# Interface swaps in an antibody Fv against transcription elongation factor 1 homolog

The target was transcription elongation factor 1 homolog from Apocrita.

Target sequence: MGRRKSKRKPPIKRKAIQPLDTQFNCPFCNHEKSCDVKMDKSRNTAKITCRVCLEDFQTTVNLLSEPLDVYNDWIDACENAN

Starting Fv, numbered sequentially along each chain: VH: QVQLVQSGAEVKKPGSSVKVSCKASGYTSTSSAIHWVRQAPGQGLEWIGVINSDIDETAYNQKFKGRATITADKSTSTAYMELSSLRSEDTAVYYCARKRDSYYTAIPIFAVWGQGTLVTVSS VL: QIQLTQSPSSLSASVGDRVTITCSASSSVSSVYWYQQKPGKAPKAWIYKTSNLESGVPSRFSGSGSGTDYTLTISSLQPEDFATYYCQQRSYLPLTFGGGTKVEIK

Predicted structure:
Amino acid sequence: MGRRKSKRKPPIKRKAIQPLDTQFNCPFCNHEKSCDVKMDKSRNTAKITCRVCLEDFQTTVNLLSEPLDVYNDWIDACENAN
Amino acid sequence: QVQLVQSGAEVKKPGSSVKVSCKASGYTSTSSAIHWVRQAPGQGLEWIGVINSDIDETAYNQKFKGRATITADKSTSTAYMELSSLRSEDTAVYYCARKRDSYYTAIPIFAVWGQGTLVTVSS
Amino acid sequence: QIQLTQSPSSLSASVGDRVTITCSASSSVSSVYWYQQKPGKAPKAWIYKTSNLESGVPSRFSGSGSGTDYTLTISSLQPEDFATYYCQQRSYLPLTFGGGTKVEIK
């Protein structure tokens, strides 16, 4: 009985999809990868907090939200102009 | 609107301790970092430290390390700053401060301040 | 720690004058934050992230700068603008404030 290669798709010619980051650079203090996301999808909320300066940001999320989406929401909110 | 209400003025002797409270009122759902800042008479502003009670973490200005203790009671929405081994140069108005605690508020400028607590250290 | 040096420490100016306050950092910071304080009162948030006015701040105020050199400018001084102005950095702990600039009306 020959070895059956599973139904694996052919190799992807483009760059492989990488896992999303779960630690992020703080938009205020000068520390890399100091921010962590805590998600509560049952309450549709998430909070991102810098472990160094201890500032945070809270936003709404859904079942498809990822930590990077929360971080991008924070960065977008930081770029809000007058 | 959120307000920070601090405990009343205190007169202390050198070598003693003081504990100042800062209660959040009129705000319902968001814990945010509470900072402590002091201002000696006729002087500028000096950062003491910060507590984020969501993650139970504190950070201190090294100048006050070993003398300042910042705590919080989430059930009463109250933060505390205790300063031990008081000296005359600790005479100051002590403030608590935080960012505006609306959802989606990204910028941590101190938009909400307590009224200040005068601590006088004298013999 | 980052030392913020404000200049001048005090100034007197007439209503209508252009006033410029500087804040120099001992090392590069990402931005500064400005507070206005009147006697007997807590500071008020005034300008965030160098150049953004807090709600209710008159448009005669502006902020600019980068790296180590930052300014707050009042284009036409008004009587209600006399106060002490403080810059703050939060790029590094401990958070630090400038020594303040007291603006007085001539």

All structures and binding outcomes described here were predicted by computation, and none was measured.

## Round 1: Heavy Asn52 to Thr

Swapping heavy Asn52 to Thr in CDR-H2 gave a far poorer predicted binder than the starting design. Asn52 had packed against target Leu54 and hydrogen-bonded to its backbone and to target Asp56. The variant could not be placed reliably, perhaps because the shorter, branched threonine could not bridge both partners.

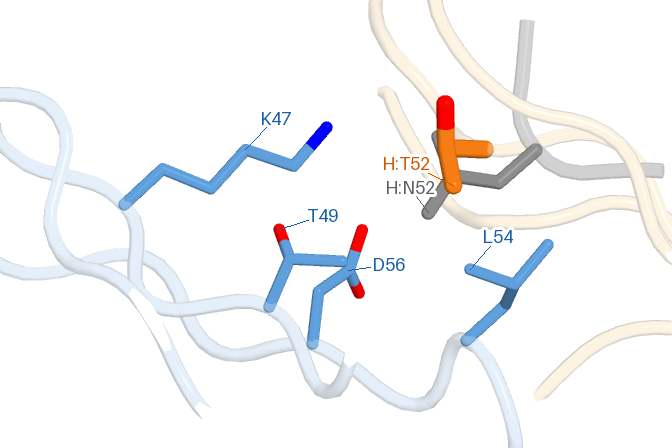
Heavy Asn52 to Thr near target Leu54 and Asp56, with the old side chain gray, the new one orange and target residues blue. Each close-up shows one of several predicted models, with close polar atoms joined by dashes; the discussion ignores those that don't recur across predictions.

## Round 2: Swaps in CDR-H3 and CDR-L3

Heavy Ala106 to Pro, heavy Ile107 to Thr, light Ser91 to Val and light Leu93 to Pro together scored far below the starting design. The original heavy pair had covered a largely nonpolar patch of target Phe28, Phe57, Ala77 and Cys78. Light Leu93 had rested on target Val52 and Cys53, while light Ser91 made only marginal contact. No dependable complex emerged, and no single swap could be blamed.

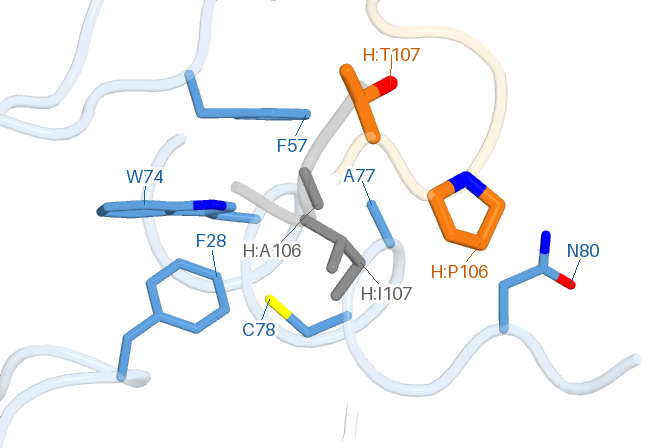
Heavy Ala106 to Pro and Ile107 to Thr, laid onto the earlier pose, near target Phe28, Phe57, Ala77 and Cys78.

## Round 3: Heavy Pro108 to Arg

With heavy Pro108 swapped to Arg in CDR-H3, the design scored far below the running best. Proline had nestled against target Phe28 and Glu55, whereas the variant's position was uncertain. Although arginine can pair with glutamate, it was probably too bulky here or altered the loop's shape.

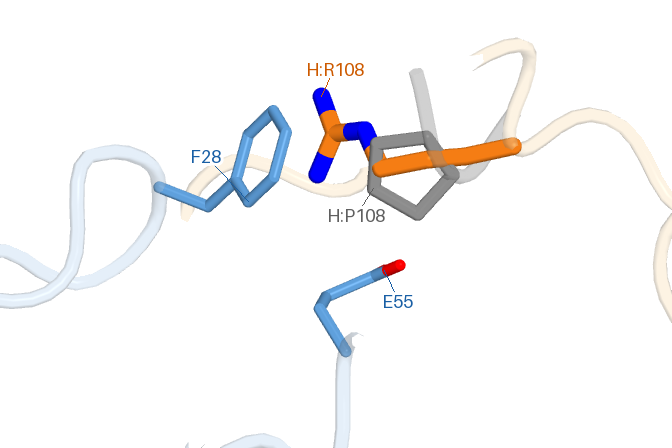
Heavy Pro108 to Arg beside target Phe28 and Glu55.

## Round 4: Light Arg90 to Tyr

Light Arg90 to Tyr, in CDR-L3, made a far poorer predicted binder. Arginine had lain against target Glu55 and formed a salt bridge with it. Neutral tyrosine could not supply that charge pairing, which may explain why no convincing binding mode was found.

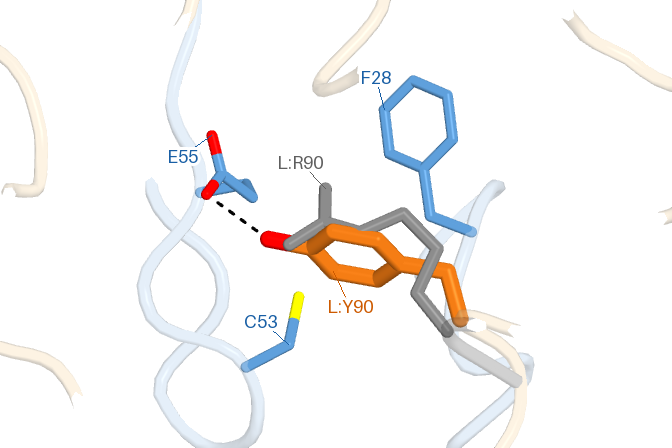
Light Arg90 to Tyr near target Phe28, Cys53 and Glu55.

## Round 5: Light Tyr92 to Arg

Light Tyr92 to Arg scored about level with the starting design, which remained the running best. Neither residue at this CDR-L3 position touched the target consistently. Heavy Tyr103 picked up packing against target Thr59, with no evident benefit.

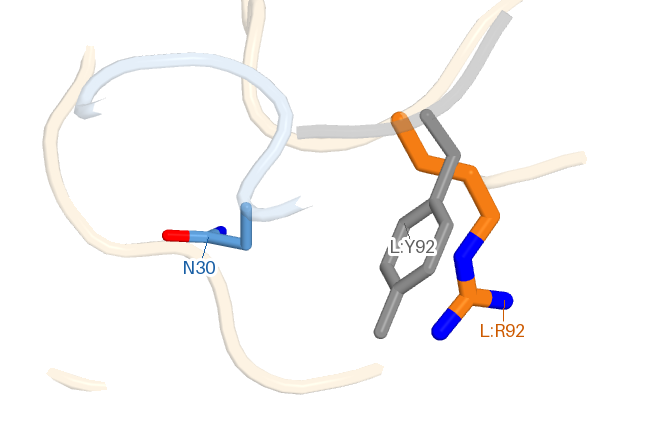
Light Tyr92 to Arg, shown with target Asn30.

## Round 6: Heavy Ser32 to Thr

Heavy Ser32 to Thr, in CDR-H1, scored far above the starting design and became the running best. Serine had only grazed target Asp56, but threonine hydrogen-bonded to it. Heavy Ser102 also gained a backbone-to-backbone hydrogen bond with target Gln58, further along the same strand. Threonine's extra methyl group may have held the hydroxyl in a useful orientation.

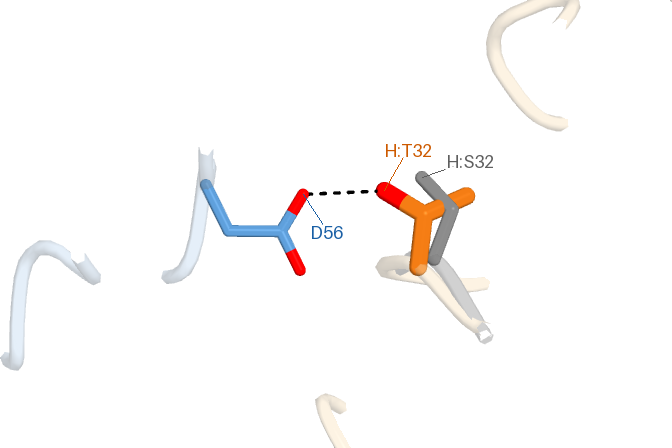
Heavy Ser32 to Thr beside target Asp56.

## Round 7: Heavy Thr32 to Asn

Swapping heavy Thr32 to Asn produced a far poorer predicted binder than the new running best. The hydrogen bond to target Asp56 gave way to a glancing contact. Backbone hydrogen bonds also disappeared between heavy Ser31 and target Lys47, and from heavy Ser102 and Tyr104 to target Gln58. Polarity alone was apparently insufficient.

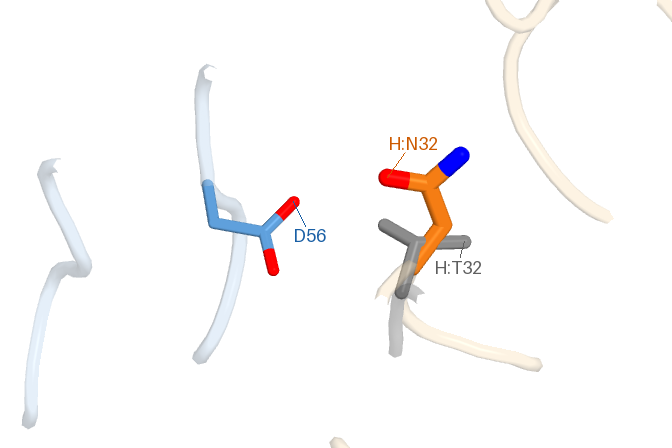
Heavy Thr32 to Asn beside target Asp56.

## Round 8: Heavy Thr32 to Gln

Heavy Thr32 to Gln scored far below the running best. Despite its longer reach, glutamine scarcely met target Asp56, and the same backbone bonds were lost as with asparagine. Taken with serine, the two amides suggested that this site favored a hydroxyl on a short, branched side chain.

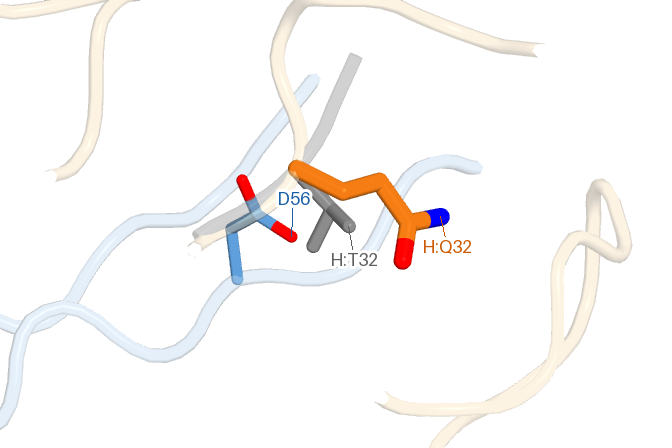
Heavy Thr32 to Gln beside target Asp56.

## Round 9: Heavy Ala106 to Glu

The design with heavy Ala106 swapped to Glu was a far poorer predicted binder. Alanine had packed against target Phe57, Ala77 and Cys78, with a backbone hydrogen bond to target Trp74. Glutamate added packing against target Phe28 and Trp74, and its backbone bonded to Ala77 instead.

Despite other new contacts, heavy Lys99 lost its salt bridge to target Asp56, and heavy Asn52 and Ile55 lost their packing against target Leu54 and Thr49, respectively. Fitting a larger, charged group into this nonpolar patch probably displaced the rest of the interface.

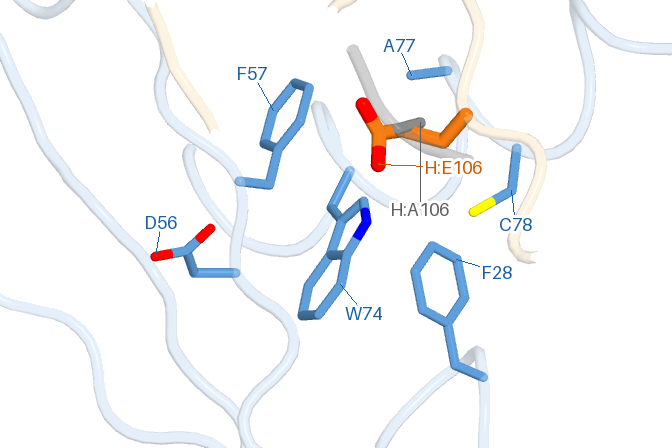
Heavy Ala106 to Glu among target Phe28, Phe57, Trp74, Ala77 and Cys78.

## Round 10: Heavy Ala106 to Pro

Heavy Ala106 to Pro scored above the running best and was carried forward with heavy Thr32. Proline kept alanine's packing and the backbone bond to target Trp74, so the contacts did not explain the gain. Its ring may have stiffened CDR-H3 in a suitable shape. In hindsight, this swap alone was unlikely to have caused the drop in round 2.

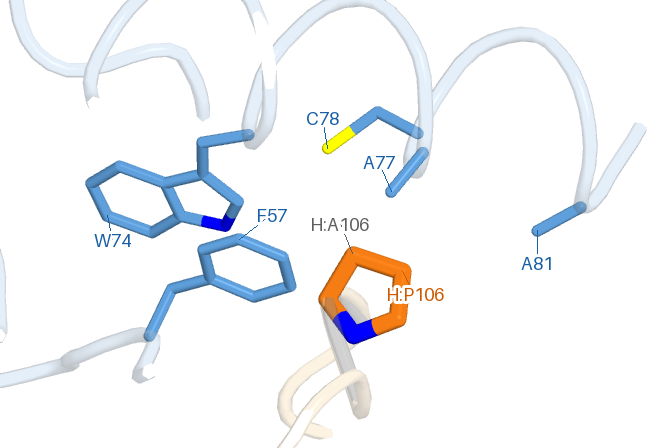
Heavy Ala106 to Pro among target Phe57, Trp74, Ala77 and Cys78.

## Round 11: Heavy Pro106 to Leu

After heavy Pro106 was swapped to Leu, the design scored far below the running best. Proline had fitted against target Phe57, Ala77 and Cys78, but the leucine variant had no well-defined placement. Alongside the glutamate result, this suggested that the site needed a compact residue and that hydrophobicity was not enough.

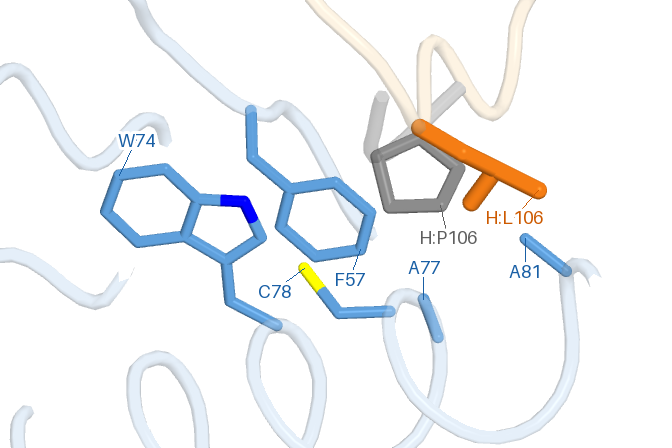
Heavy Pro106 to Leu near target Phe57, Trp74, Ala77 and Cys78.

## Round 12: Heavy Ser102 to Asp

Heavy Ser102 to Asp, in CDR-H3, yielded a poorer predicted binder. Serine's backbone had bonded to that of target Gln58, whereas aspartate made no lasting contact. Heavy Tyr104 also lost its backbone bond to Gln58, heavy Thr32 its bond to target Asp56, and heavy Tyr103 its packing against target Thr59. The charged side chain may have disturbed the loop's alignment along this strand.

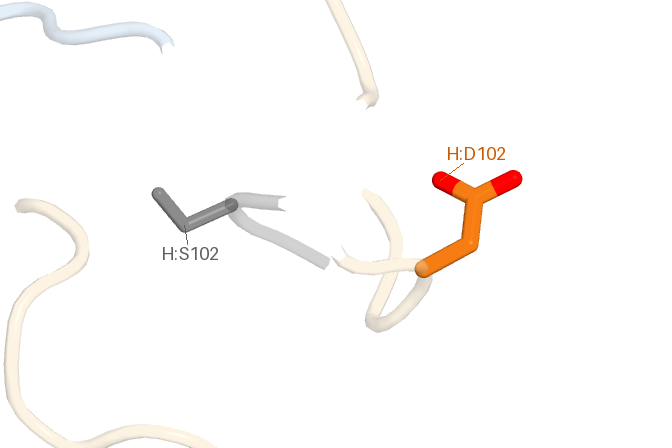
Heavy Ser102 to Asp, with the old binder laid onto the new pose and no target residue close enough to draw.

## Round 13: Heavy Ile107 to Val

Heavy Ile107 to Val scored far below the running best. Isoleucine had reached from target Phe28 to the helix residues Cys78 and Ala81, but valine, one carbon smaller, retained only Phe28. Heavy Tyr103 and Tyr104 also lost contacts along target Gln58 to Thr60, suggesting that reaching the helix helped anchor CDR-H3.

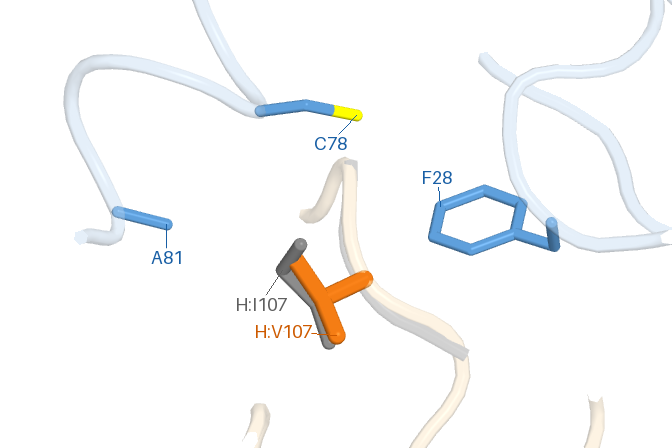
Heavy Ile107 to Val near target Phe28, Cys78 and Ala81.

## Round 14: Swaps in CDR-H2, the light framework and CDR-L3

Combining heavy Glu57 to Gln, light Tyr48 to Phe, light Ser91 to Leu and light Leu93 to Tyr gave a better predicted binder, which became the running best. Heavy Gln57 stayed against target Leu54 without glutamate's charge. Light Phe48 still packed against target Ala81 but, lacking a hydroxyl, gave up the hydrogen bond to its backbone.

Light Leu91 settled against target Cys29 and Asn30, which serine had only brushed. Light Tyr93 lost contact with target Val52, but kept the packing against target Cys53 and added a hydrogen bond to its backbone. The new contacts may have helped, although no swap was tested alone.

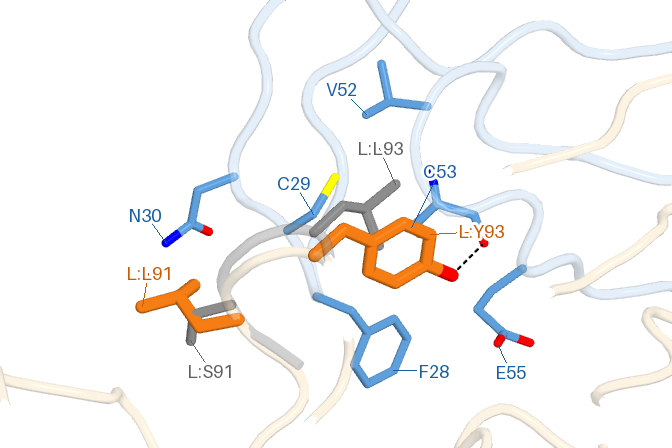
Light Leu93 to Tyr and Ser91 to Leu near target Cys29, Asn30, Val52 and Cys53.

## Round 15: Light Arg90 to Ser

Light Arg90 to Ser scored far below the running best and was not kept. Serine had neither the length nor the charge with which arginine had engaged target Glu55, and the complex could not be modelled with confidence. Since both a large and a small neutral residue fared poorly, the salt bridge was probably important.

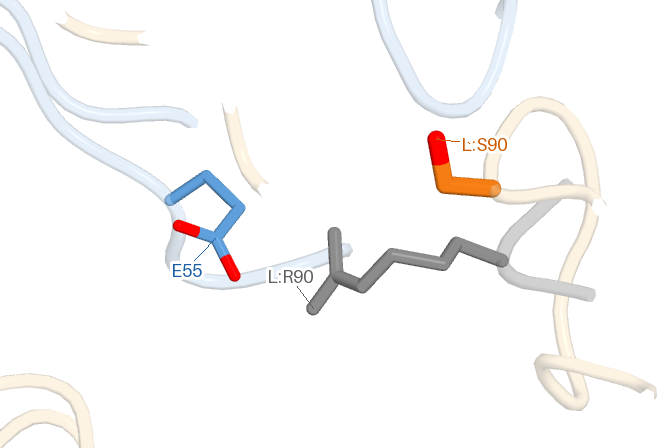
Light Arg90 to Ser beside target Glu55.

## The resulting design

The best design overall came from round 14 and was a far better predicted binder than the start, with a confidently modelled interface. It carried heavy Thr32, Gln57 and Pro106 and light Phe48, Leu91 and Tyr93.

Final sequence: VH: QVQLVQSGAEVKKPGSSVKVSCKASGYTSTSTAIHWVRQAPGQGLEWIGVINSDIDQTAYNQKFKGRATITADKSTSTAYMELSSLRSEDTAVYYCARKRDSYYTPIPIFAVWGQGTLVTVSS VL: QIQLTQSPSSLSASVGDRVTITCSASSSVSSVYWYQQKPGKAPKAWIFKTSNLESGVPSRFSGSGSGTDYTLTISSLQPEDFATYYCQQRLYYPLTFGGGTKVEIK

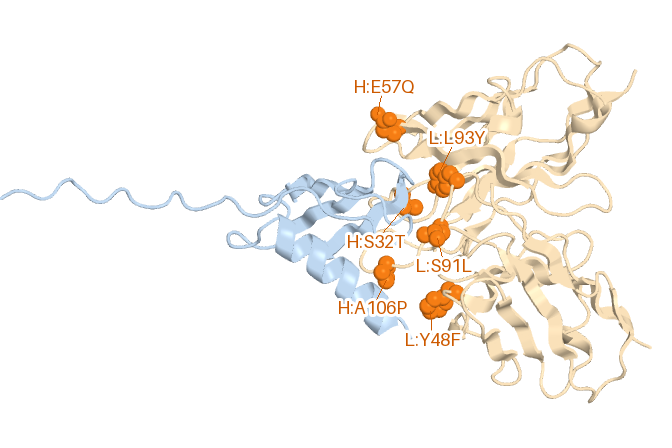
The whole final complex, with the target pale blue, the binder pale orange and side chains that differ from the start as orange spheres.

## What the predictions favored

Along the target strand from Leu54 to Thr60, the predictions favored precisely placed polar groups. Positive charges at light Arg90 and heavy Lys99 paired with target Glu55 and Asp56, respectively, while heavy Thr32 and Asn52 hydrogen-bonded to Asp56. Heavy Ser102 and Tyr104 bonded through their backbones to target Gln58.

At the nonpolar patch around target Phe28, Phe57 and Cys78, they favored a compact residue at heavy 106, preferably proline, followed by isoleucine at 107 and proline at 108. Light Leu91 and Tyr93 against the target's loops were supported only as a set with light Phe48 and heavy Gln57.

The predictions argued against neutral residues at light 90, amides at heavy 32, shorter side chains at heavy 52 or 107, aspartate at heavy 102, and bulky or charged residues at heavy 106 or 108.